# Shaping a minibinder for the glycine cleavage system H protein

The target, glycine cleavage system H protein: MTTRYTKDHEWVRLEGDIATIGISKYAAEQLGDVVYAELPAAGKAFKQGDDMAVVESAKTASDVYAPISGEIVEGNSAISGENWQIINDEPEAGGWFVKVKVSNEAELDALMDEAAYADYVKGL

The starting design, a 68-residue minibinder: SADRDLDVMLRILRRARTLREAKELLERFRRFVPAYFENNPRPDPRIIYRIGRLAHGIYQAIRALEAQ

Modelled complex:
């Protein structure tokens, strides 16, 4: 199971045909303290690159783009339960945003693996 | 005060009838939040909670108006 990253700092992990999606540690650090996250409802479909979620933080608001095409099966109940700080504390673990039933697994091929993403972040 | 500003935005939220009005309120909210944190380096947890609740309300209003 491999984590893939977008240039916009979303991560995705695929297990079977279900992908878990969140924002990277780098993105969470750049945002600062998260005060709210707006997650899409179960059943909503996205194409890769679509506006998927929004994060409101002490510094700014940021759009979160779908890293892979699919349909939302679950949003993180910690976030809907108002534990927004989990995004800052565990961005690549418990701070995941949504799980998606993937419609096009080949889209992962264009995304960065962990090593490529680490190199990309170094240049920022 | 932050409570007064949040009260004003809540009143606007309750009166909003169109997507444009709700999105204008979101823009006002987005100017308020960074200004609050800039002016309050040790922010009041009660105000942080109110900020999150207002954001939730604004996004709920936007979603409801989009569904019309």

The site on the target centres on strand residues Val35, Tyr36, Glu38, Val54 and Glu56, with nearby loops supplying Asp33, Ala58, Lys59 and Glu82. The binder meets this mix of greasy and charged side chains with its second and third helices. Every structure and binding outcome here is a computational prediction, and none comes from an assay.

Each mutant carries one edit and is compared with the current lead, the best design so far.

## Helix 3 against the target's Tyr36

The first mutant changes binder Ala55 to Tyr, replacing a methyl group that rests against the target's Tyr36. What this edit does to predicted binding is weaken it sharply. No reliable bound arrangement emerges, so there are no new contacts to inspect. A likely reason is that the helix lies too close to the target here to admit a ring.

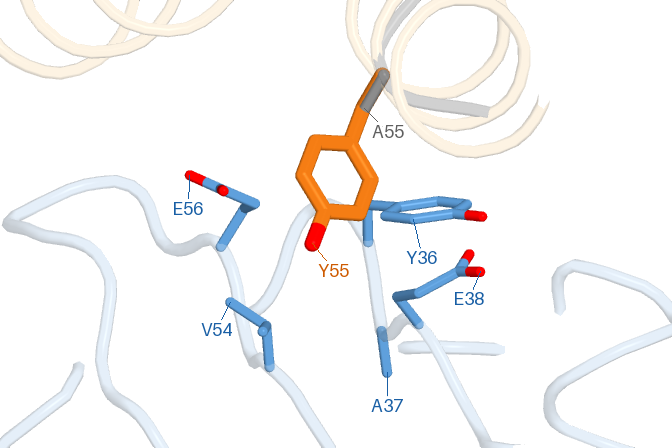
Ala55 to Tyr is overlaid on the lead's pose near target Tyr36, Glu38 and Val54, with the old side chain gray, the new one orange and target residues blue. Only one of the repeated predictions is pictured each time, with dashes for its possible hydrogen bonds; only those that persist from model to model count as bonds in the text.

Next door, binder His56 leans on the same Tyr36 and hydrogen bonds to it. The edit is His56 to Tyr. With this tyrosine present, the binder's hold is predicted to loosen greatly. The mutant has no convincing placement on the target, perhaps because the larger, rigid ring cannot fit beside Tyr36 while keeping a useful polar contact.

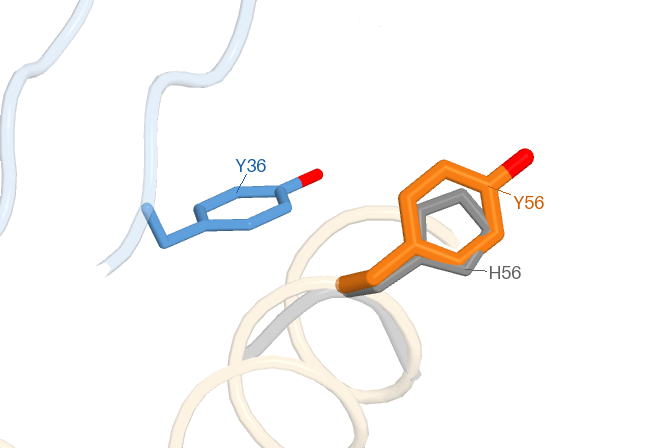
His56 to Tyr is superimposed on the lead's pose beside target Tyr36.

Binder Tyr59 lies across the target's Tyr36, Glu38, Val54 and Glu56, and hydrogen bonds to Glu56. The Tyr59 to Arg mutant is computed to bind far worse, and its position on the target is uncertain. Arginine suits the nearby glutamates in charge, but that probably cannot make up for losing a broad aromatic surface.

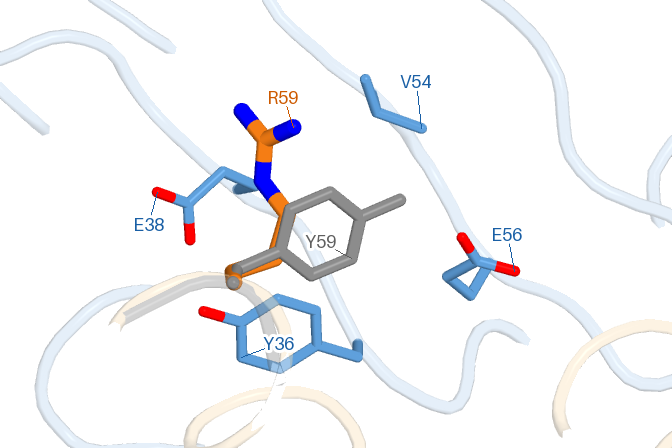
Tyr59 to Arg is laid onto the lead's pose among target Tyr36, Glu38, Val54 and Glu56.

Binder Ala55 to Phe again replaces the methyl touching target Tyr36, this time with a purely nonpolar ring. The predicted effect is a large loss of binding, with no dependable complex. Since phenylalanine fares like tyrosine, bulk is a likelier culprit than the hydroxyl group.

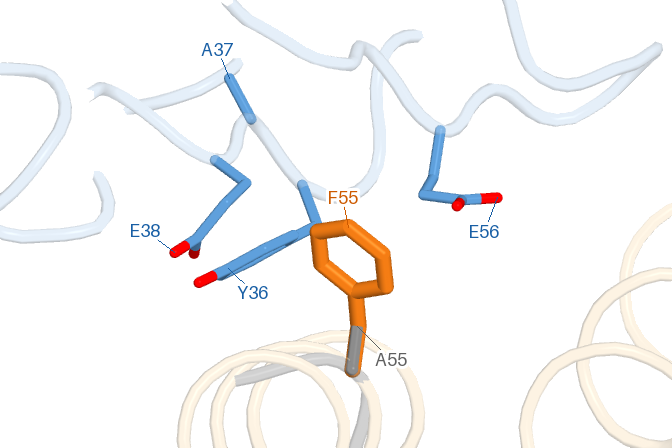
Ala55 to Phe is overlaid on the lead's pose near target Tyr36, Glu38 and Glu56.

## Helix 2 and the target's Glu56

Binder Arg30 forms a salt bridge with the target's Glu56 and lies against both that residue and Ala61. The edit Arg30 to Phe trades charge for a ring. Once it is in place, the modelled grip slackens drastically, and no clear binding mode remains. Phenylalanine offers the carboxylate no partner, which may explain the loss.

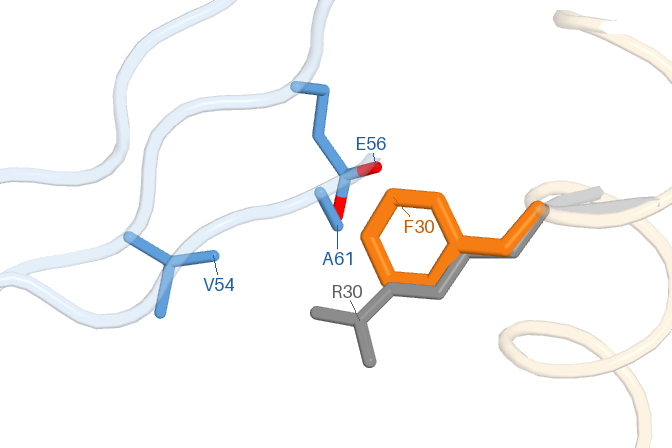
Arg30 to Phe is placed on the lead's pose with target Val54, Glu56 and Ala61.

Arg30 to Val puts a short, branched side chain where the binder reaches for target Glu56 and Ala61. This mutant is expected to bind much more weakly, and it cannot be placed with confidence. Valine has neither the charge nor the length of arginine, and it is also less comfortable in a helix.

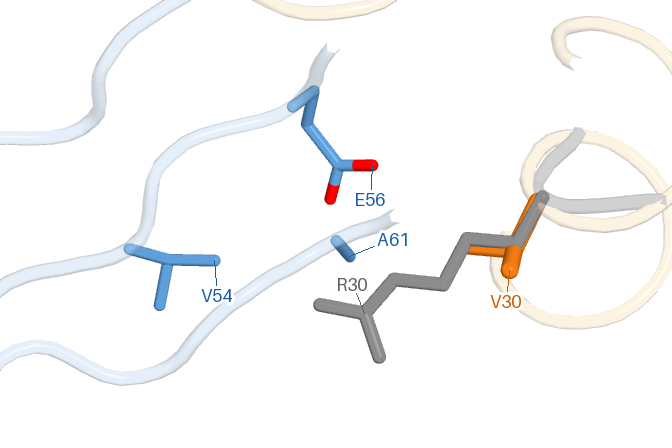
Arg30 to Val is superimposed on the lead's pose near target Val54, Glu56 and Ala61.

Binder Arg30 to Lys keeps the positive charge that pairs with target Glu56. What it does to computed binding is weaken it severely, again leaving the complex unresolved. Charge alone seems insufficient. Arginine's longer reach and flat guanidinium group, which can meet a carboxylate edge to edge, may be what all these replacements lack.

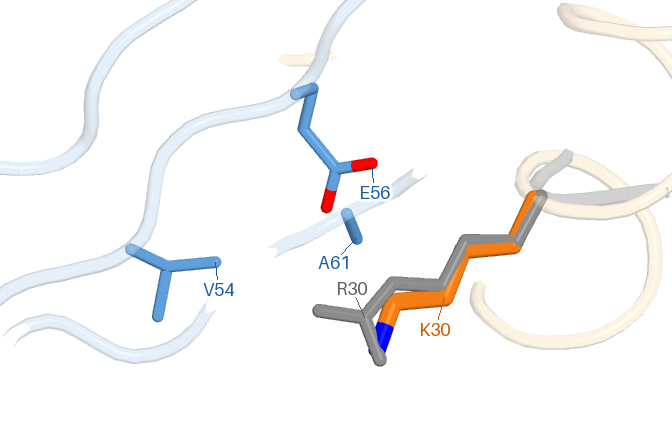
Arg30 to Lys is overlaid on the lead's pose beside target Val54, Glu56 and Ala61.

## Along the strands, from Glu38 to Val35

Binder Arg63 makes a salt bridge with the target's Glu38, and Arg63 to Ala trims it to a methyl. With alanine there, the predicted hold stays about the same. Ala63 makes no lasting contact with the target, so this bridge appears dispensable, possibly because water competes well for both charges. The edit is not carried forward.

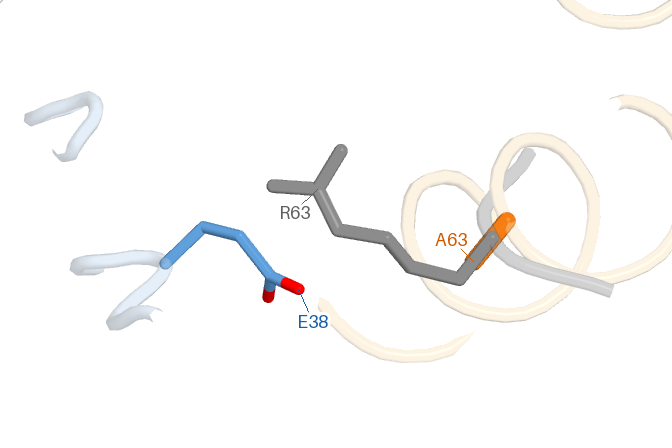
Arg63 to Ala is shown with target Glu38.

Binder Tyr59 to Met swaps the ring spanning target Tyr36, Glu38, Val54 and Glu56 for a flexible, nonpolar chain. The mutant binds far worse in the prediction and finds no well-defined seat. Methionine cannot reproduce the hydrogen bond to Glu56, and probably covers the patch less well than a flat ring.

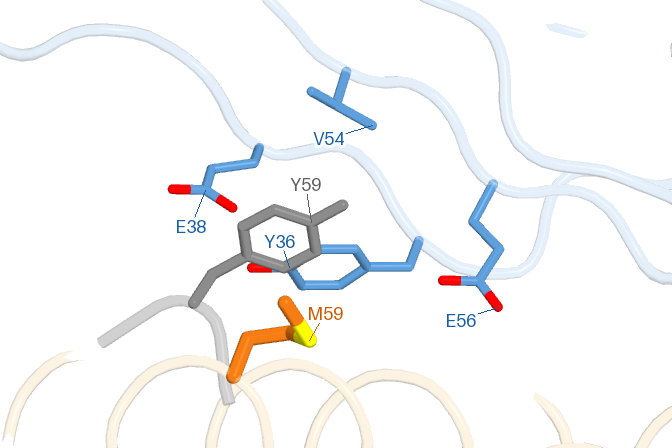
Tyr59 to Met appears among target Tyr36, Glu38, Val54 and Glu56.

On helix 2, binder Phe37 nestles against the target's Val35 and Ala58. The effect of Phe37 to Ile is a steep drop in predicted binding, with no trustworthy bound structure. Both side chains are hydrophobic, so shape is the likely issue: isoleucine branches near the backbone and may not reach as far. The starting design is still the current lead.

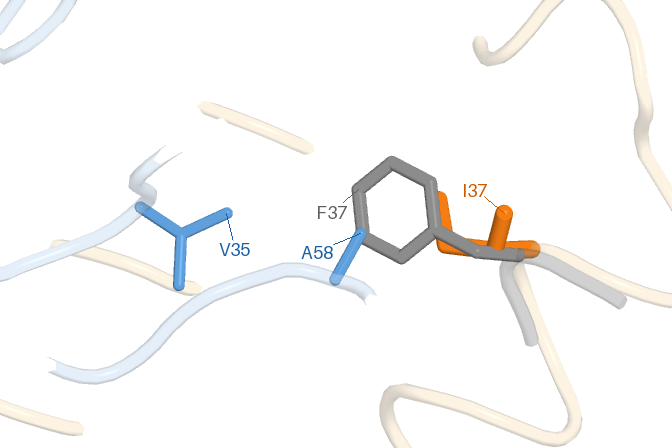
Phe37 to Ile is drawn with target Val35 and Ala58.

## The loop at the target's Ala58 and Lys59

Binder Pro34, also in helix 2, touches the target's Lys59. The edit is Pro34 to Phe. Provided this phenylalanine is present, the binder's hold is predicted to tighten, and the mutant becomes the current lead.

Phe34 only grazes target Ala58 and Lys59, so its own contacts do not explain the gain. Elsewhere, binder Phe37 now meets target Asp33 and binder Arg63 settles against Glu38, while binder Phe29 loses touch with target Glu56 and Arg30 with target Ala61. Proline constrains the backbone and lacks an amide hydrogen, so removing it may let the helix sit more favorably.

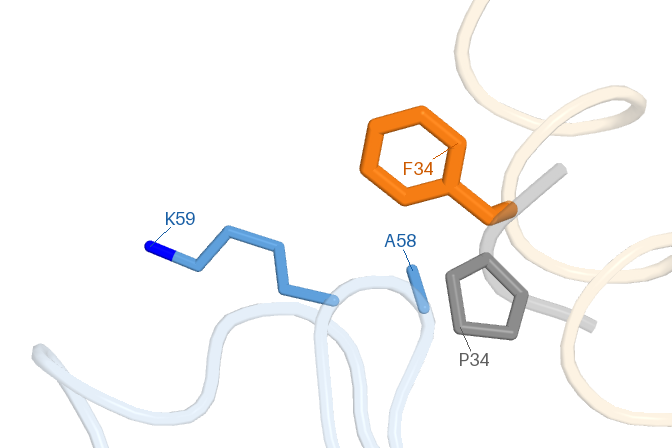
Pro34 to Phe is shown beside target Ala58 and Lys59.

## Around the target's Glu56 and Tyr36

In the new lead, binder Arg30 keeps its salt bridge to target Glu56, and Arg30 to Lys is tried in this setting. The mutant is predicted to bind far worse, with no settled position on the target. Because this lead already lacks the Ala61 contact, the result points toward the geometry of the salt bridge as the important feature.

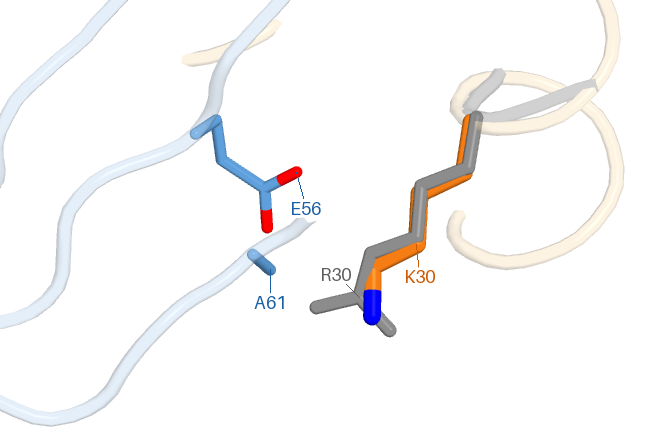
Arg30 to Lys is laid onto the lead's pose near target Glu56 and Ala61.

Binder Ala55 to Leu puts a medium-sized, helix-friendly side chain where alanine touches target Tyr36. What follows is a large fall in modelled binding, and no credible complex. Leucine joins tyrosine and phenylalanine in suggesting that there is very little room at this position.

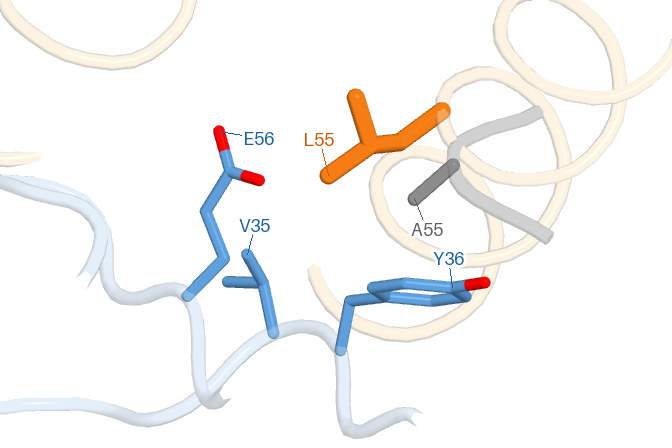
Ala55 to Leu appears with target Val35, Tyr36 and Glu56.

Binder His56 to Lys replaces the ring that touches and hydrogen bonds to target Tyr36 with a flexible, charged chain. With lysine in place, the expected hold grows firmer. This mutant becomes the current lead, carrying Phe34 with it.

Lys56 gives up the hydrogen bond but still lies along Tyr36, and its tip forms a salt bridge with target Glu82. Binder Arg30 also regains target Ala61, and Phe34 closes in on target Lys59. Unlike the tyrosine tried here, lysine can plausibly bend past Tyr36 and deliver a charge to the acidic loop.

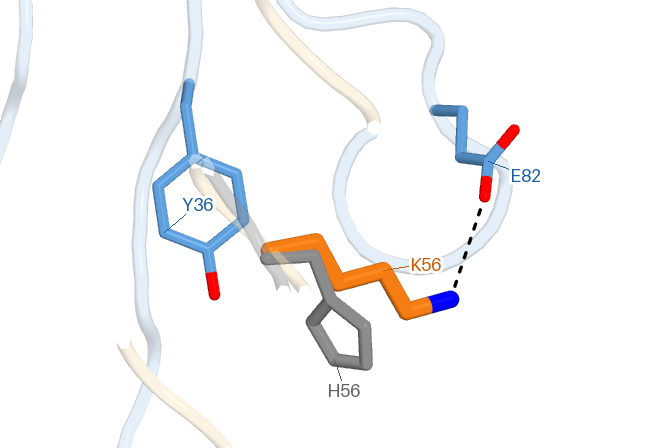
His56 to Lys is drawn with target Tyr36 and Glu82.

## The rim at the target's Asp33

Binder Ile48, in helix 3, has no consistent contact with the target. The Ile48 to Lys mutant is computed to bind better and takes over as the current lead, keeping Phe34 and Lys56. Lys48 rests against target Asp33 and forms a salt bridge with it, while neighboring binder Tyr49 picks up target Trp84. The likely benefit is that an idle position now extends the interface to an acidic residue.

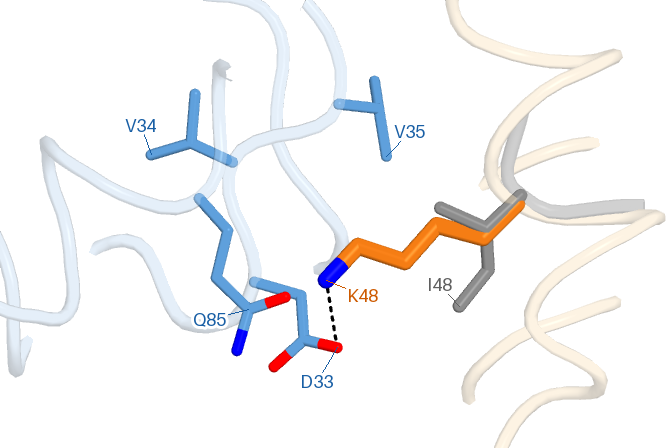
Ile48 to Lys is shown near target Asp33, Val34, Val35 and Gln85.

## The patch around the target's Val54

Binder Tyr59 still covers target Tyr36, Glu38, Val54 and Glu56, with its hydrogen bond to Glu56. What Tyr59 to Leu does to predicted binding is weaken it greatly, so the lead is unchanged.

Leu59 stays in touch with Tyr36 and Glu56 but loses Glu38, Val54 and the hydrogen bond. Binder Arg30 also stops packing against Glu56. Taken with the arginine and methionine mutants, this suggests that the patch needs tyrosine's ring, its hydroxyl or both, though no mutant separates their roles.

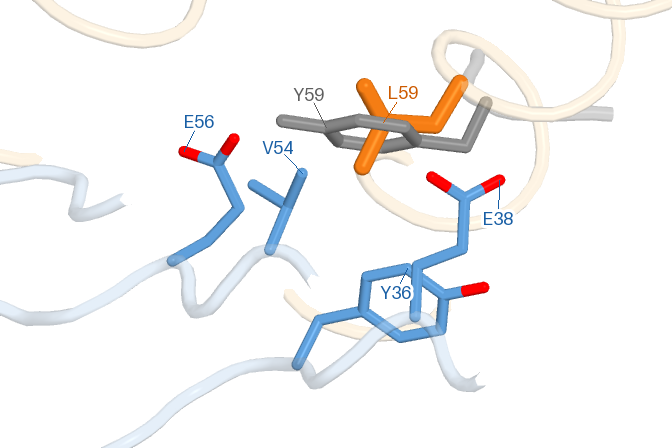
Tyr59 to Leu appears among target Tyr36, Glu38, Val54 and Glu56.

## The whole interface

The best design overall: SADRDLDVMLRILRRARTLREAKELLERFRRFVFAYFENNPRPDPRIKYRIGRLAKGIYQAIRALEAQ

It combines Pro34 to Phe, His56 to Lys and Ile48 to Lys. It is predicted to bind far better than the starting design, and its interface is modelled with confidence.

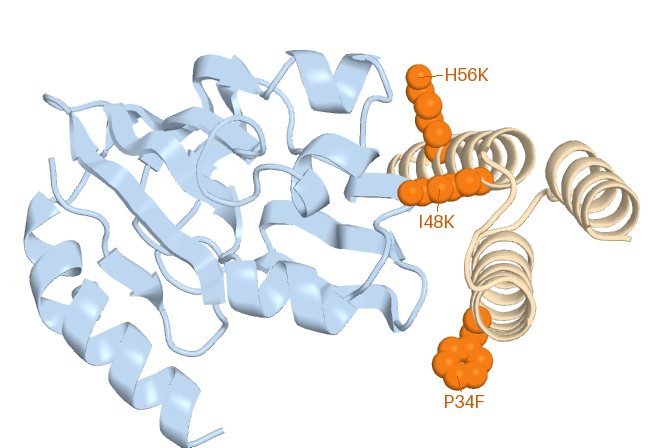
The final complex is shown with the target pale blue, the binder pale orange and the side chains that differ from the start as orange spheres.

At the centre of this site, the predictions favor a close match in shape. The binder does best with Arg30 paired to target Glu56, Tyr59 spread over the strands, the aromatic Phe37 against target Val35 and Ala58, and a small Ala55 beside target Tyr36. Binder Ile51 also touches Val35, though no edit tests it. At binder position 34, phenylalanine is preferred to proline, perhaps for backbone reasons.

Around that centre, the predictions favor long, positively charged side chains that reach the acidic loops: binder Lys48 for target Asp33, and Lys56 for target Glu82, which the binder's untested Tyr49 and Arg53 also engage. Binder Arg63 appears optional. The edits to avoid, going by these predictions, are added bulk at position 55, tyrosine at 56, isoleucine at 37, and replacements for Tyr59 or Arg30, even one as mild as arginine to lysine.